User: A tryptophan on one of the target's helices lies against all three CDR loops of this nanobody. The target is a TPR repeat-containing protein from Nitratireductor pacificus.

Target sequence: MMHEELKPTEQAAFDRANRGIELGVDAKHAQSLEEWRAATEIVGSGDVREDLAQWVKSGYGAALYDTGAYAEAIEIALETLQWSEAQRSVLSLLTVARSQLALGYTDAAKPYLQKIHERIGADIYEQFEDDKHATIRSAL

Starting nanobody: QVQLVESGGGLVQAGGSLRLSCAASGFTDLDAVMYWYRQAPGKEREWVAAISELFGKLEYADSVKGRFTISRDNAKNTVYLQMNSLKPEDTAVYYCYVYASGQYWGQGTQVTVSA

The two are predicted to dock like this:
């Protein structure tokens, strides 16, 4: 079975998201966020595939975290949580947990840390800075 | 643990071909997008190609369109980069990258194209 082709608007959003990934790889987080925001605006304003919209928004949430916009990152990531988990991805869970820990909301982060660990096991430690590892061990 | 292992690099004459492989293990993400990047000496890392199974997309940088082909063997969890009509400008370390639950990079494989 062939995948359905992306419409021009969907292709534009996908291209923006990919540029966001490229910039994030290079630690150009502010520029990355601009691309992710543009992609998010495209999928929010048009009739687009739901899976693309969810994927774009999940990356946008992660990009918000990367710039320190923790409250907004949590808000966006909670909207994509169910879809992200259905894809066997922990990206939205990571965005919520990382942002909550950065805001000092350790108790709120606990259930998300537990879900991440259920999915990826010990790899959870590679996804957080060393100074968070004691907190993660306590939550698990 | 996620691991990405590249292979297939080497020295080749201009106009020649190489096939790079990236064997992936340790992740099950359905929304993963797999990428080839390259970095030439003294230059910034640049994107080369991407494959998304979820969206059914193959994408290429303008500099490689028509010469490079990205493909995936899902049974082997391996991504390939077939590089034809190679030019000295293609000389670089080629990296496999997976955008998924985290950032996962391979160690890279050297491609050298002599005049």
């Amino acid at each position: 079975m062939m995948h359905e082709e992306l419409k021009p608007t969907e292709q534009a959003a996908f291209d923006r998201a990919n540029r966001g990934i490229e910039l994030g790889v290079d630690a150009k987080h502010a520029q990355s966020l601009e691309e992710w925001r543009a992609a998010t605006e495209i999928v929010g304003s048009g009739d687009v595939r739901e899976d693309l919209a969810q994927w774009v928004k999940s990356g946008y949430g992660a990009a918000l975290y990367d710039t320190g916009a923790y409250a907004e990152a949590i808000e966006i990531a909670l909207e994509t949580l169910q879809w992200s988990e259905a894809q066997r991805s922990v990206l939205s869970l990571l965005t919520v947990a990382r942002s909550q820990l950065a805001l000092g909301y350790t108790d709120a982060a606990k259930p998300y840390l537990q879900k991440i660990h259920e999915r990826i096991g010990a790899d959870i430690y590679e996804q957080f800075e060393d100074d968070k590892h004691a907190t993660i061990r306590s939550a698990l | 643990q996620v691991q990405l292992v590249e292979s297939g690099g080497g020295l080749v004459q201009a106009g020649g071909s190489l096939r790079l492989s990236c064997a992936a293990s340790g992740f099950t993400d359905l929304d993963a997008v797999m990428y080839w990047y390259r970095q030439a000496p003294g230059k910034e890392r640049e994107w080369v190609a991407a494959i998304s199974e979820l969206f059914g997309k193959l994408e290429y940088a303008d500099s490689v369109k028509g010469r490079f082909t990205i493909s995936r063997d899902n049974a082997k969890n391996t991504v390939y980069l077939q590089m034809n009509s190679l030019k000295p400008e293609d000389t670089a370390v080629y990296y496999c990258y997976v955008y998924a639950s985290g950032q996962y990079w391979g160690q890279g494989t050297q491609v050298t194209v002599s005049a």

What surrounds that tryptophan?

Reply: It is the target's W55, in a largely helical site that includes F14, I21 and W83, plus a loop carrying S89. Numbering runs sequentially along each chain, not by an antibody scheme. Every structure and outcome here is a computational prediction, not a measurement.

User: Let's compare each binder mutant with the template, the best design so far. Does Y99W in CDR3 make it attach better?

Reply: Yes, it is predicted to attach better. The tyrosine rests against the target's I21, W36 and W55. Tryptophan keeps those and also reaches target G59 and L91, so its larger ring probably fills this hydrophobic patch more fully. Nearby, binder S101 gains hydrogen bonds to target S89 and the L91 backbone. Y99W joins the template.

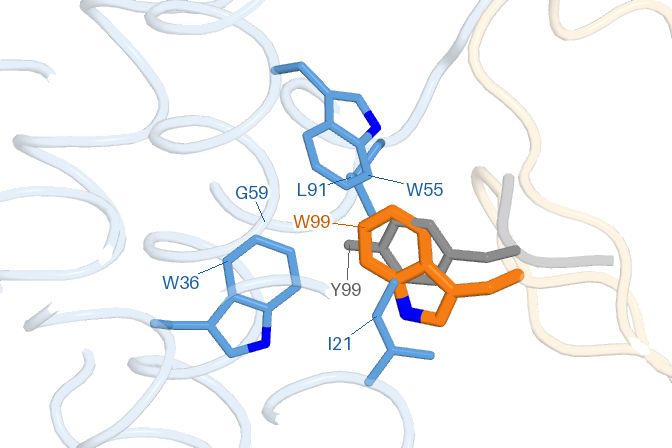
Y99W beside target I21, W36, W55, G59 and L91, with the old side chain gray, the new one orange and target residues blue. In every panel, a dashed line is a polar contact in that particular model; the discussion ignores those that don't recur across predictions.

User: Is the F55V mutant, in CDR2, a stronger binder?

Reply: No, it is predicted to be far weaker. The binder's phenylalanine lies against target F14, D51, L52 and W55. Valine keeps F14 and L52 and adds a backbone hydrogen bond to target R49, but loses D51 and W55. It seems too short to replace the ring.

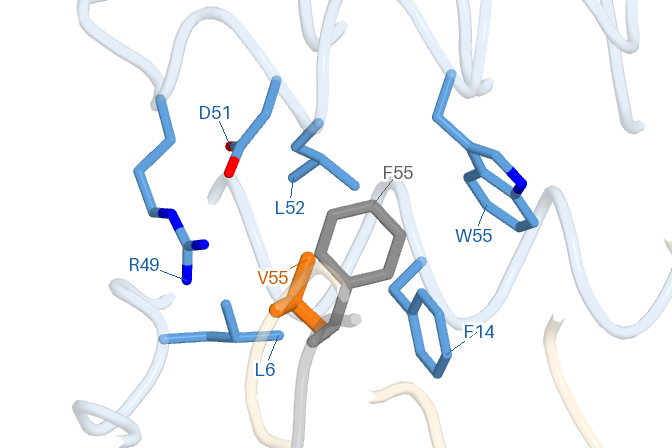
F55V among target L6, F14, R49, D51, L52 and W55.

User: What's the likely effect of G56A in CDR2 with S101R in CDR3?

Reply: Likely a loss in binding. Binder G56 only grazes target H3, and alanine finds no lasting contact. Arginine touches target V90 and I120 but gives up the serine's hydrogen bonds to target S89 and the V90 and L91 backbone. It may be too bulky there, though either substitution could be responsible.

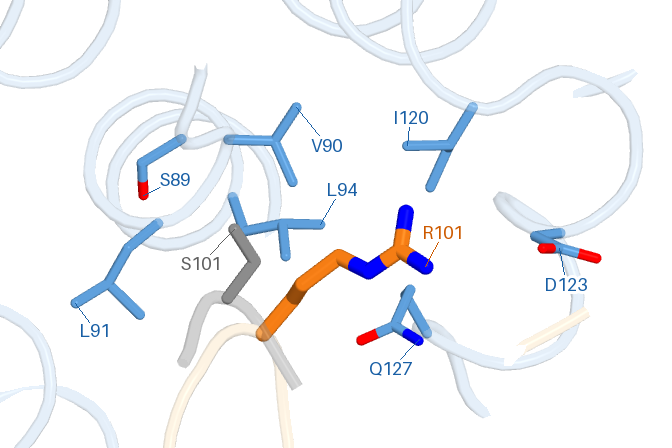
S101R near target S89, V90, L91, L94, I120, D123 and Q127.

User: Should S52G in CDR2 with W99L bind worse than the template?

Reply: Yes, it is expected to be far worse. The model cannot place this mutant reliably, so its contacts are unknown. The pair removes a serine that touches target F14 and the ring that spans target I21, W36, W55, G59 and L91. Leucine plausibly covers too little, but its effect cannot be separated from the glycine's.

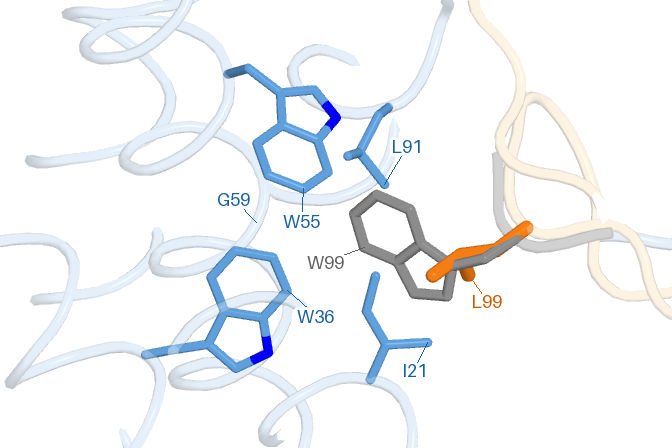
W99L laid onto the template's pose, with target I21, W36, W55, G59 and L91.

User: Does S101V damage the interface?

Reply: Yes, binding likely suffers. Valine has no hydroxyl, and the serine's hydrogen bonds to the target give way to a faint touch on S89 and V90. A branched, nonpolar side chain may fit poorly against this polar stretch of backbone.

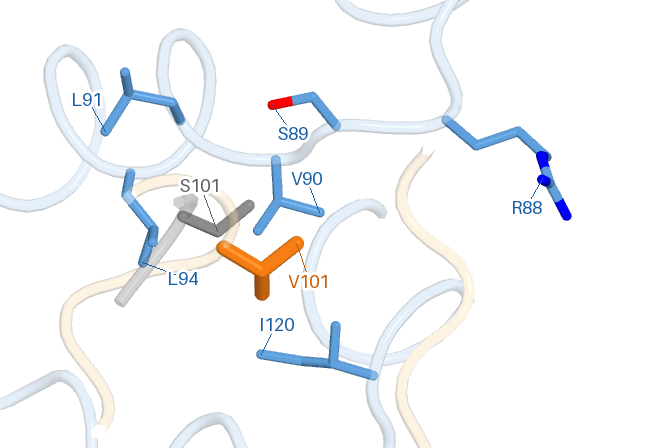
S101V near target R88, S89, V90, L91, L94 and I120.

User: Does the binder attach better after L30I in CDR1?

Reply: No, it is predicted to attach less well. Leucine leans on target Q87, and their backbones share a hydrogen bond. Isoleucine loses that bond and hardly reaches Q87, while binder S101 loses its bonds to target S89 and V90. Branching next to the backbone may shift the loop.

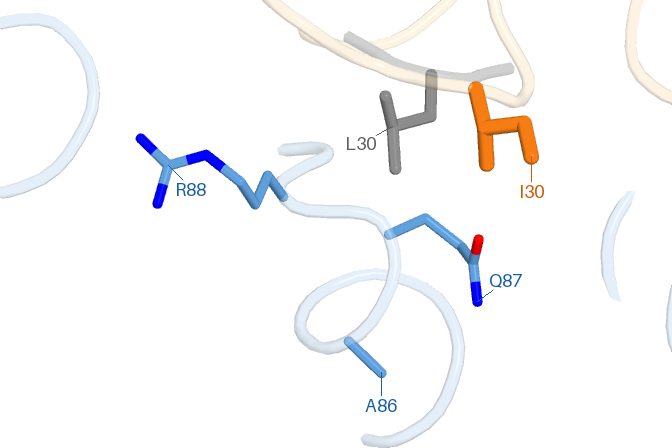
L30I beside target A86, Q87 and R88.

User: Is L30S with Y104D in CDR3 a stronger binder?

Reply: No, it is modelled as weaker. Serine hydrogen-bonds to the backbone of target Q87, but the leucine's packing and backbone-to-backbone bond are gone. Aspartate loses the tyrosine's hydrogen bond to target Q127 and makes no stable contact of its own. Either loss could matter.

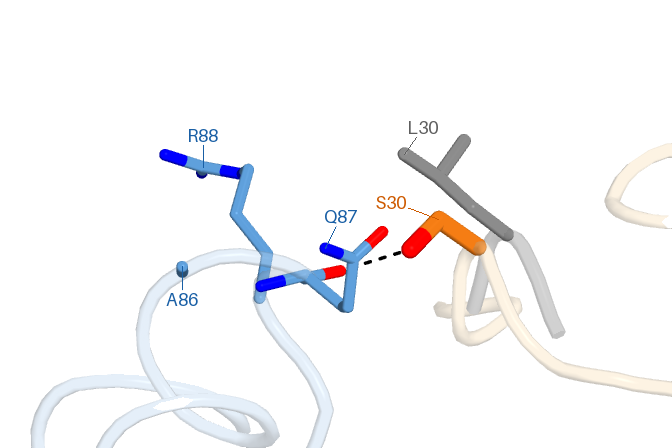
L30S beside target A86, Q87 and R88.

User: What's the likely effect of F55N?

Reply: Likely a large loss in binding. No trustworthy binding arrangement emerges, so there are no new contacts to read. A small polar amide is presumably a poor substitute for a ring lying among target F14, L52 and W55.

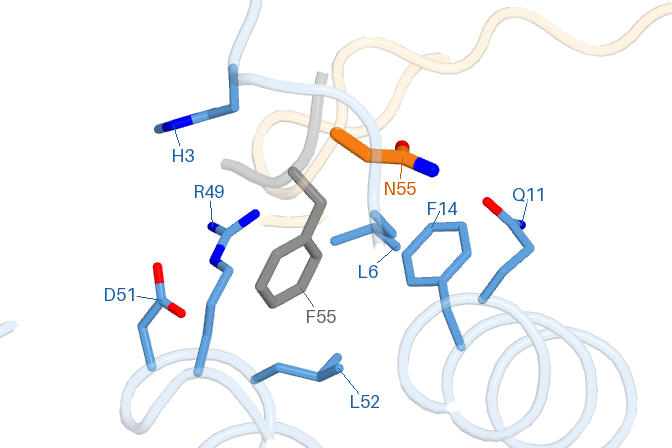
F55N with target H3, L6, Q11, F14, R49, D51 and L52.

User: Should L54R with F55Y, both in CDR2, bind worse than the template?

Reply: Yes, far worse by prediction. Arginine trades the leucine's contact with target W83 for a salt bridge to target D51, which brings it near the like-charged target R49. Tyrosine keeps the ring's contacts with target F14, L52 and W55 and hydrogen-bonds to the D51 backbone. Binder L30 also loses its backbone bond to target Q87. Repulsion or the added hydroxyl could be at fault, since neither substitution is isolated.

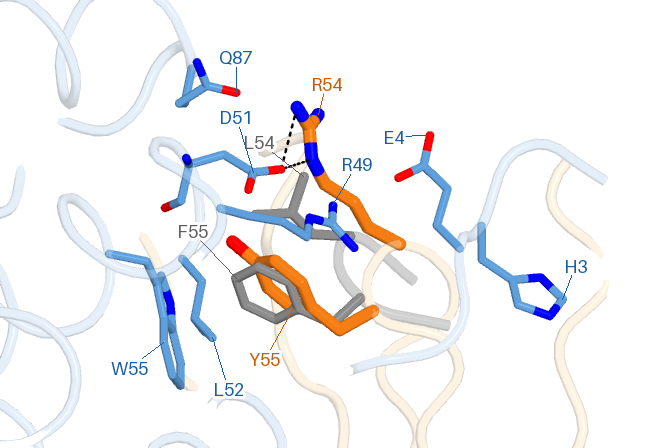
L54R and F55Y with target H3, E4, R49, D51, L52, W55 and Q87.

User: Does Y35P in CDR1 with G56E damage the interface?

Reply: Yes, binding likely suffers badly. Glutamate gains a hydrogen bond to target H3, but proline loses the tyrosine's bond to target N18 and its packing on I21. Binder D31 also loses a backbone bond to target W55. Proline may distort its strand, although the glutamate could contribute too.

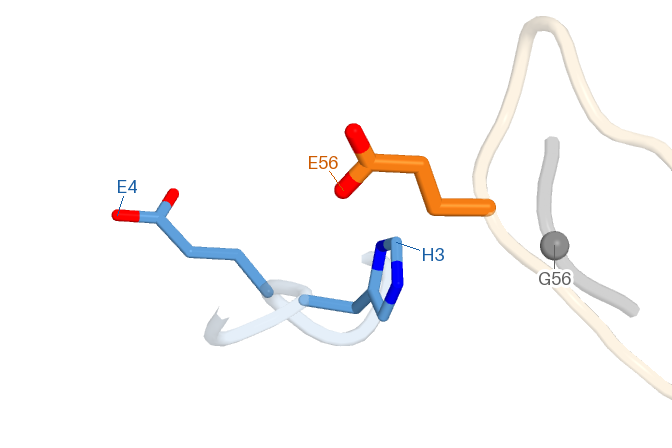
G56E beside target H3 and E4.

User: Does F55I make the binder attach better?

Reply: No, it is predicted to attach less well. Like valine, isoleucine keeps target F14 and L52, bonds to R49 through its backbone, and loses D51 and W55. It also touches target L6. Its extra bulk may explain why the setback is milder than with valine.

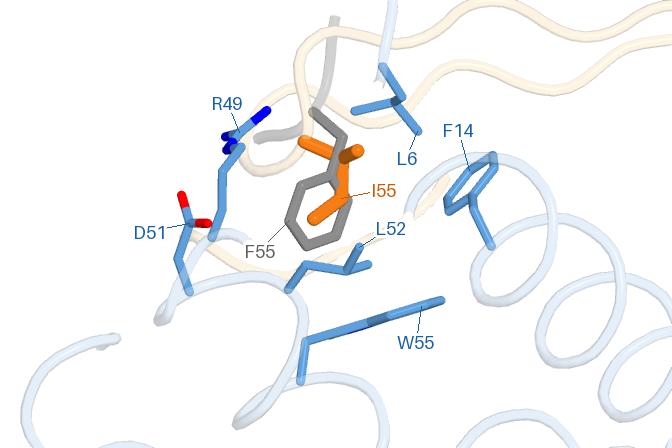
F55I among target L6, F14, R49, D51, L52 and W55.

User: Is D31Q in CDR1 with A100G in CDR3 a stronger binder?

Reply: Yes, it is predicted to be stronger. Glutamine keeps the aspartate's backbone bond to target W55 and its packing on W55, W83 and Q87, then adds hydrogen bonds to target S58, S84 and S89. A longer amide that both donates and accepts seems well suited to these serines. Binder position 100 only brushes target L91 either way. The contacts point to glutamine, but the gain belongs to the pair, and both enter the template.

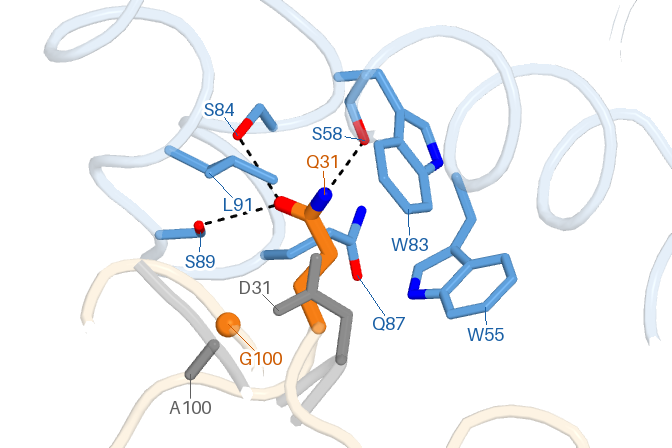
D31Q and A100G with target W55, S58, W83, S84, Q87, S89 and L91.

User: What's the likely effect of S101G?

Reply: Likely a gain in binding. Glycine bonds to target S89 through its backbone, dropping the serine's contacts with target V90 and L91, and binder Y104 loses its bond to target Q127. Binder R45 gains one to the target's V25 backbone. These contacts don't readily explain the gain. Given the valine and arginine mutants, small size and flexibility may be what helps. S101G is carried forward.

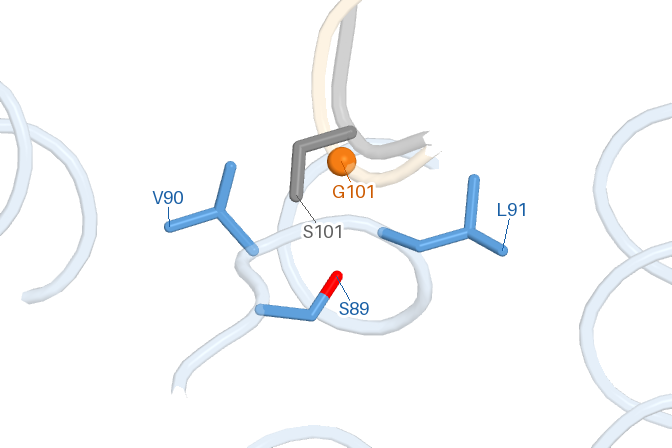
S101G beside target S89, V90 and L91.

User: Should Y35F bind worse than the template?

Reply: No, it is expected to bind about the same. Phenylalanine loses the hydrogen bond to target N18 but still rests on I21, and binder W47 gains a bond to target E22. The hydroxyl appears dispensable. The template keeps tyrosine.

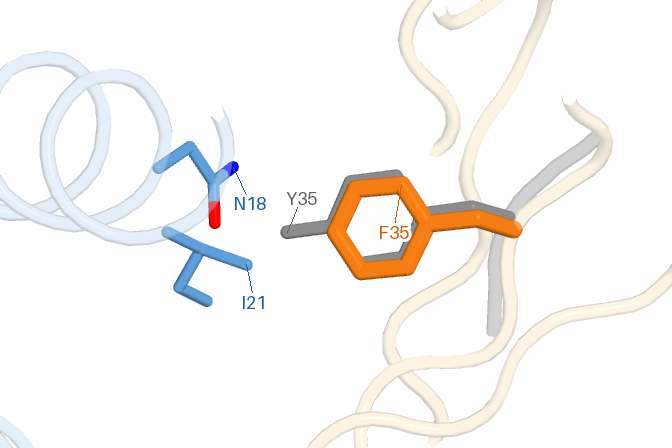
Y35F beside target N18 and I21.

User: Does D29Y in CDR1 damage the interface?

Reply: Yes, binding likely suffers greatly. Aspartate hydrogen-bonds to target S89, whereas tyrosine only lies against R88 and S89. Next door, binder L30 loses its backbone bond to target Q87 and its packing on Q87 and R88. The bulky ring seems to push CDR1 out of position.

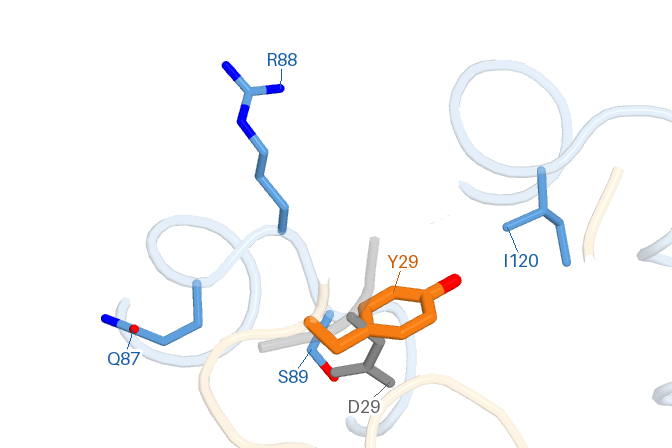
D29Y near target Q87, R88, S89 and I120.

User: Does the binder attach better after Q31W with Y104T?

Reply: No, it is predicted to attach far less well. Tryptophan bonds to and touches target Q87, but loses the glutamine's bonds to target W55, S58, S84 and S89. Binder L30 again comes away from Q87. Threonine makes no lasting contact, though the tyrosine only skims target D123 and Q127. An oversized tryptophan is the likelier cause, but it is not tested alone.

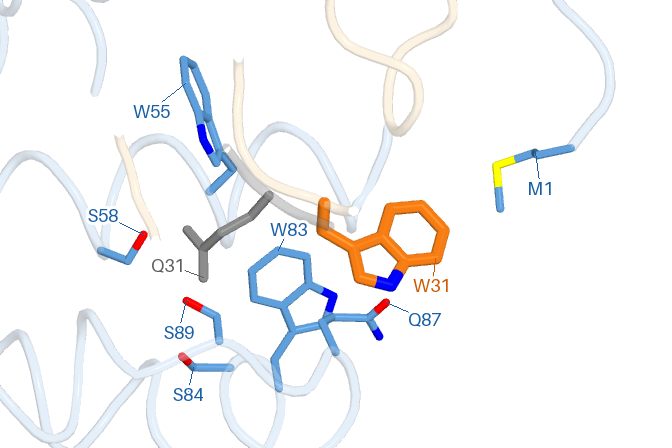
Q31W with target M1, W55, S58, W83, S84, Q87 and S89.

User: Is the L30N mutant a stronger binder?

Reply: No, it is modelled to bind about as well. Asparagine loses the leucine's touch on target R88, but keeps the backbone pairing and packing with Q87 and adds a hydrogen bond to it. Both weaker mutants at this position lack that pairing, so it may matter more than hydrophobicity. Leucine stays.

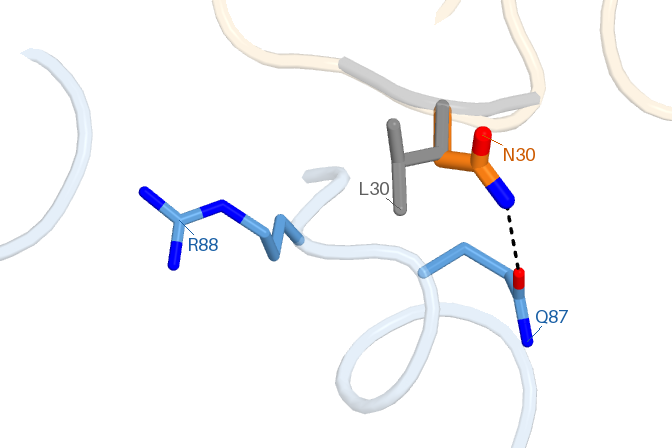
L30N beside target Q87 and R88.

User: Which design comes out best overall?

Reply: The template carrying Y99W, D31Q, A100G and S101G. It is predicted to bind far better than the starting nanobody, with a confidently modelled interface.

Final sequence: QVQLVESGGGLVQAGGSLRLSCAASGFTDLQAVMYWYRQAPGKEREWVAAISELFGKLEYADSVKGRFTISRDNAKNTVYLQMNSLKPEDTAVYYCYVWGGGQYWGQGTQVTVSA

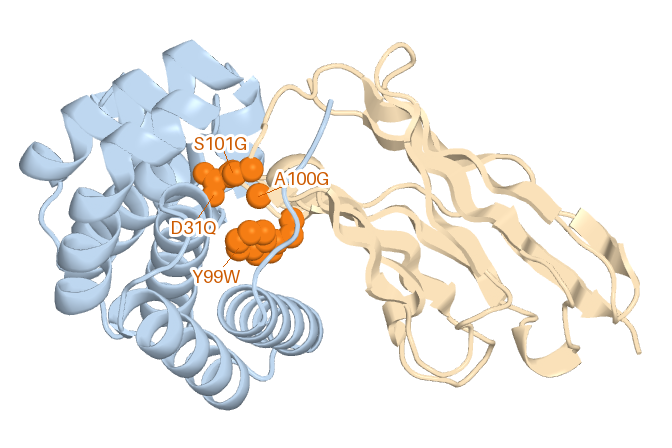
The final complex, with the target pale blue, the binder pale orange and side chains that differ from the start as orange spheres.

User: What does this target want from a binder?

Reply: The predictions favor aromatic rings around the target's W55: tryptophan at binder position 99, reaching target I21, W36 and L91, and phenylalanine at binder position 55, against target F14 and L52. At binder position 35, tyrosine and phenylalanine serve equally against target I21.

Along the target's Q87 to S89 stretch, they favor a close, polar fit. That means aspartate at binder position 29, leucine or asparagine at 30 to keep the backbone pairing with target Q87, and glutamine at 31 to reach target S58, S84 and S89. Glycine is favored at binder position 101 and accompanies the glutamine at 100, where its own contribution is unknown.

They argue against smaller aliphatic or polar residues at binder position 55, branching next to the backbone at 30 or 101, and a bulky ring at 29. On evidence from paired substitutions only, tryptophan at 31, proline at 35, leucine at 99 and arginine at 54 or 101 also look best avoided.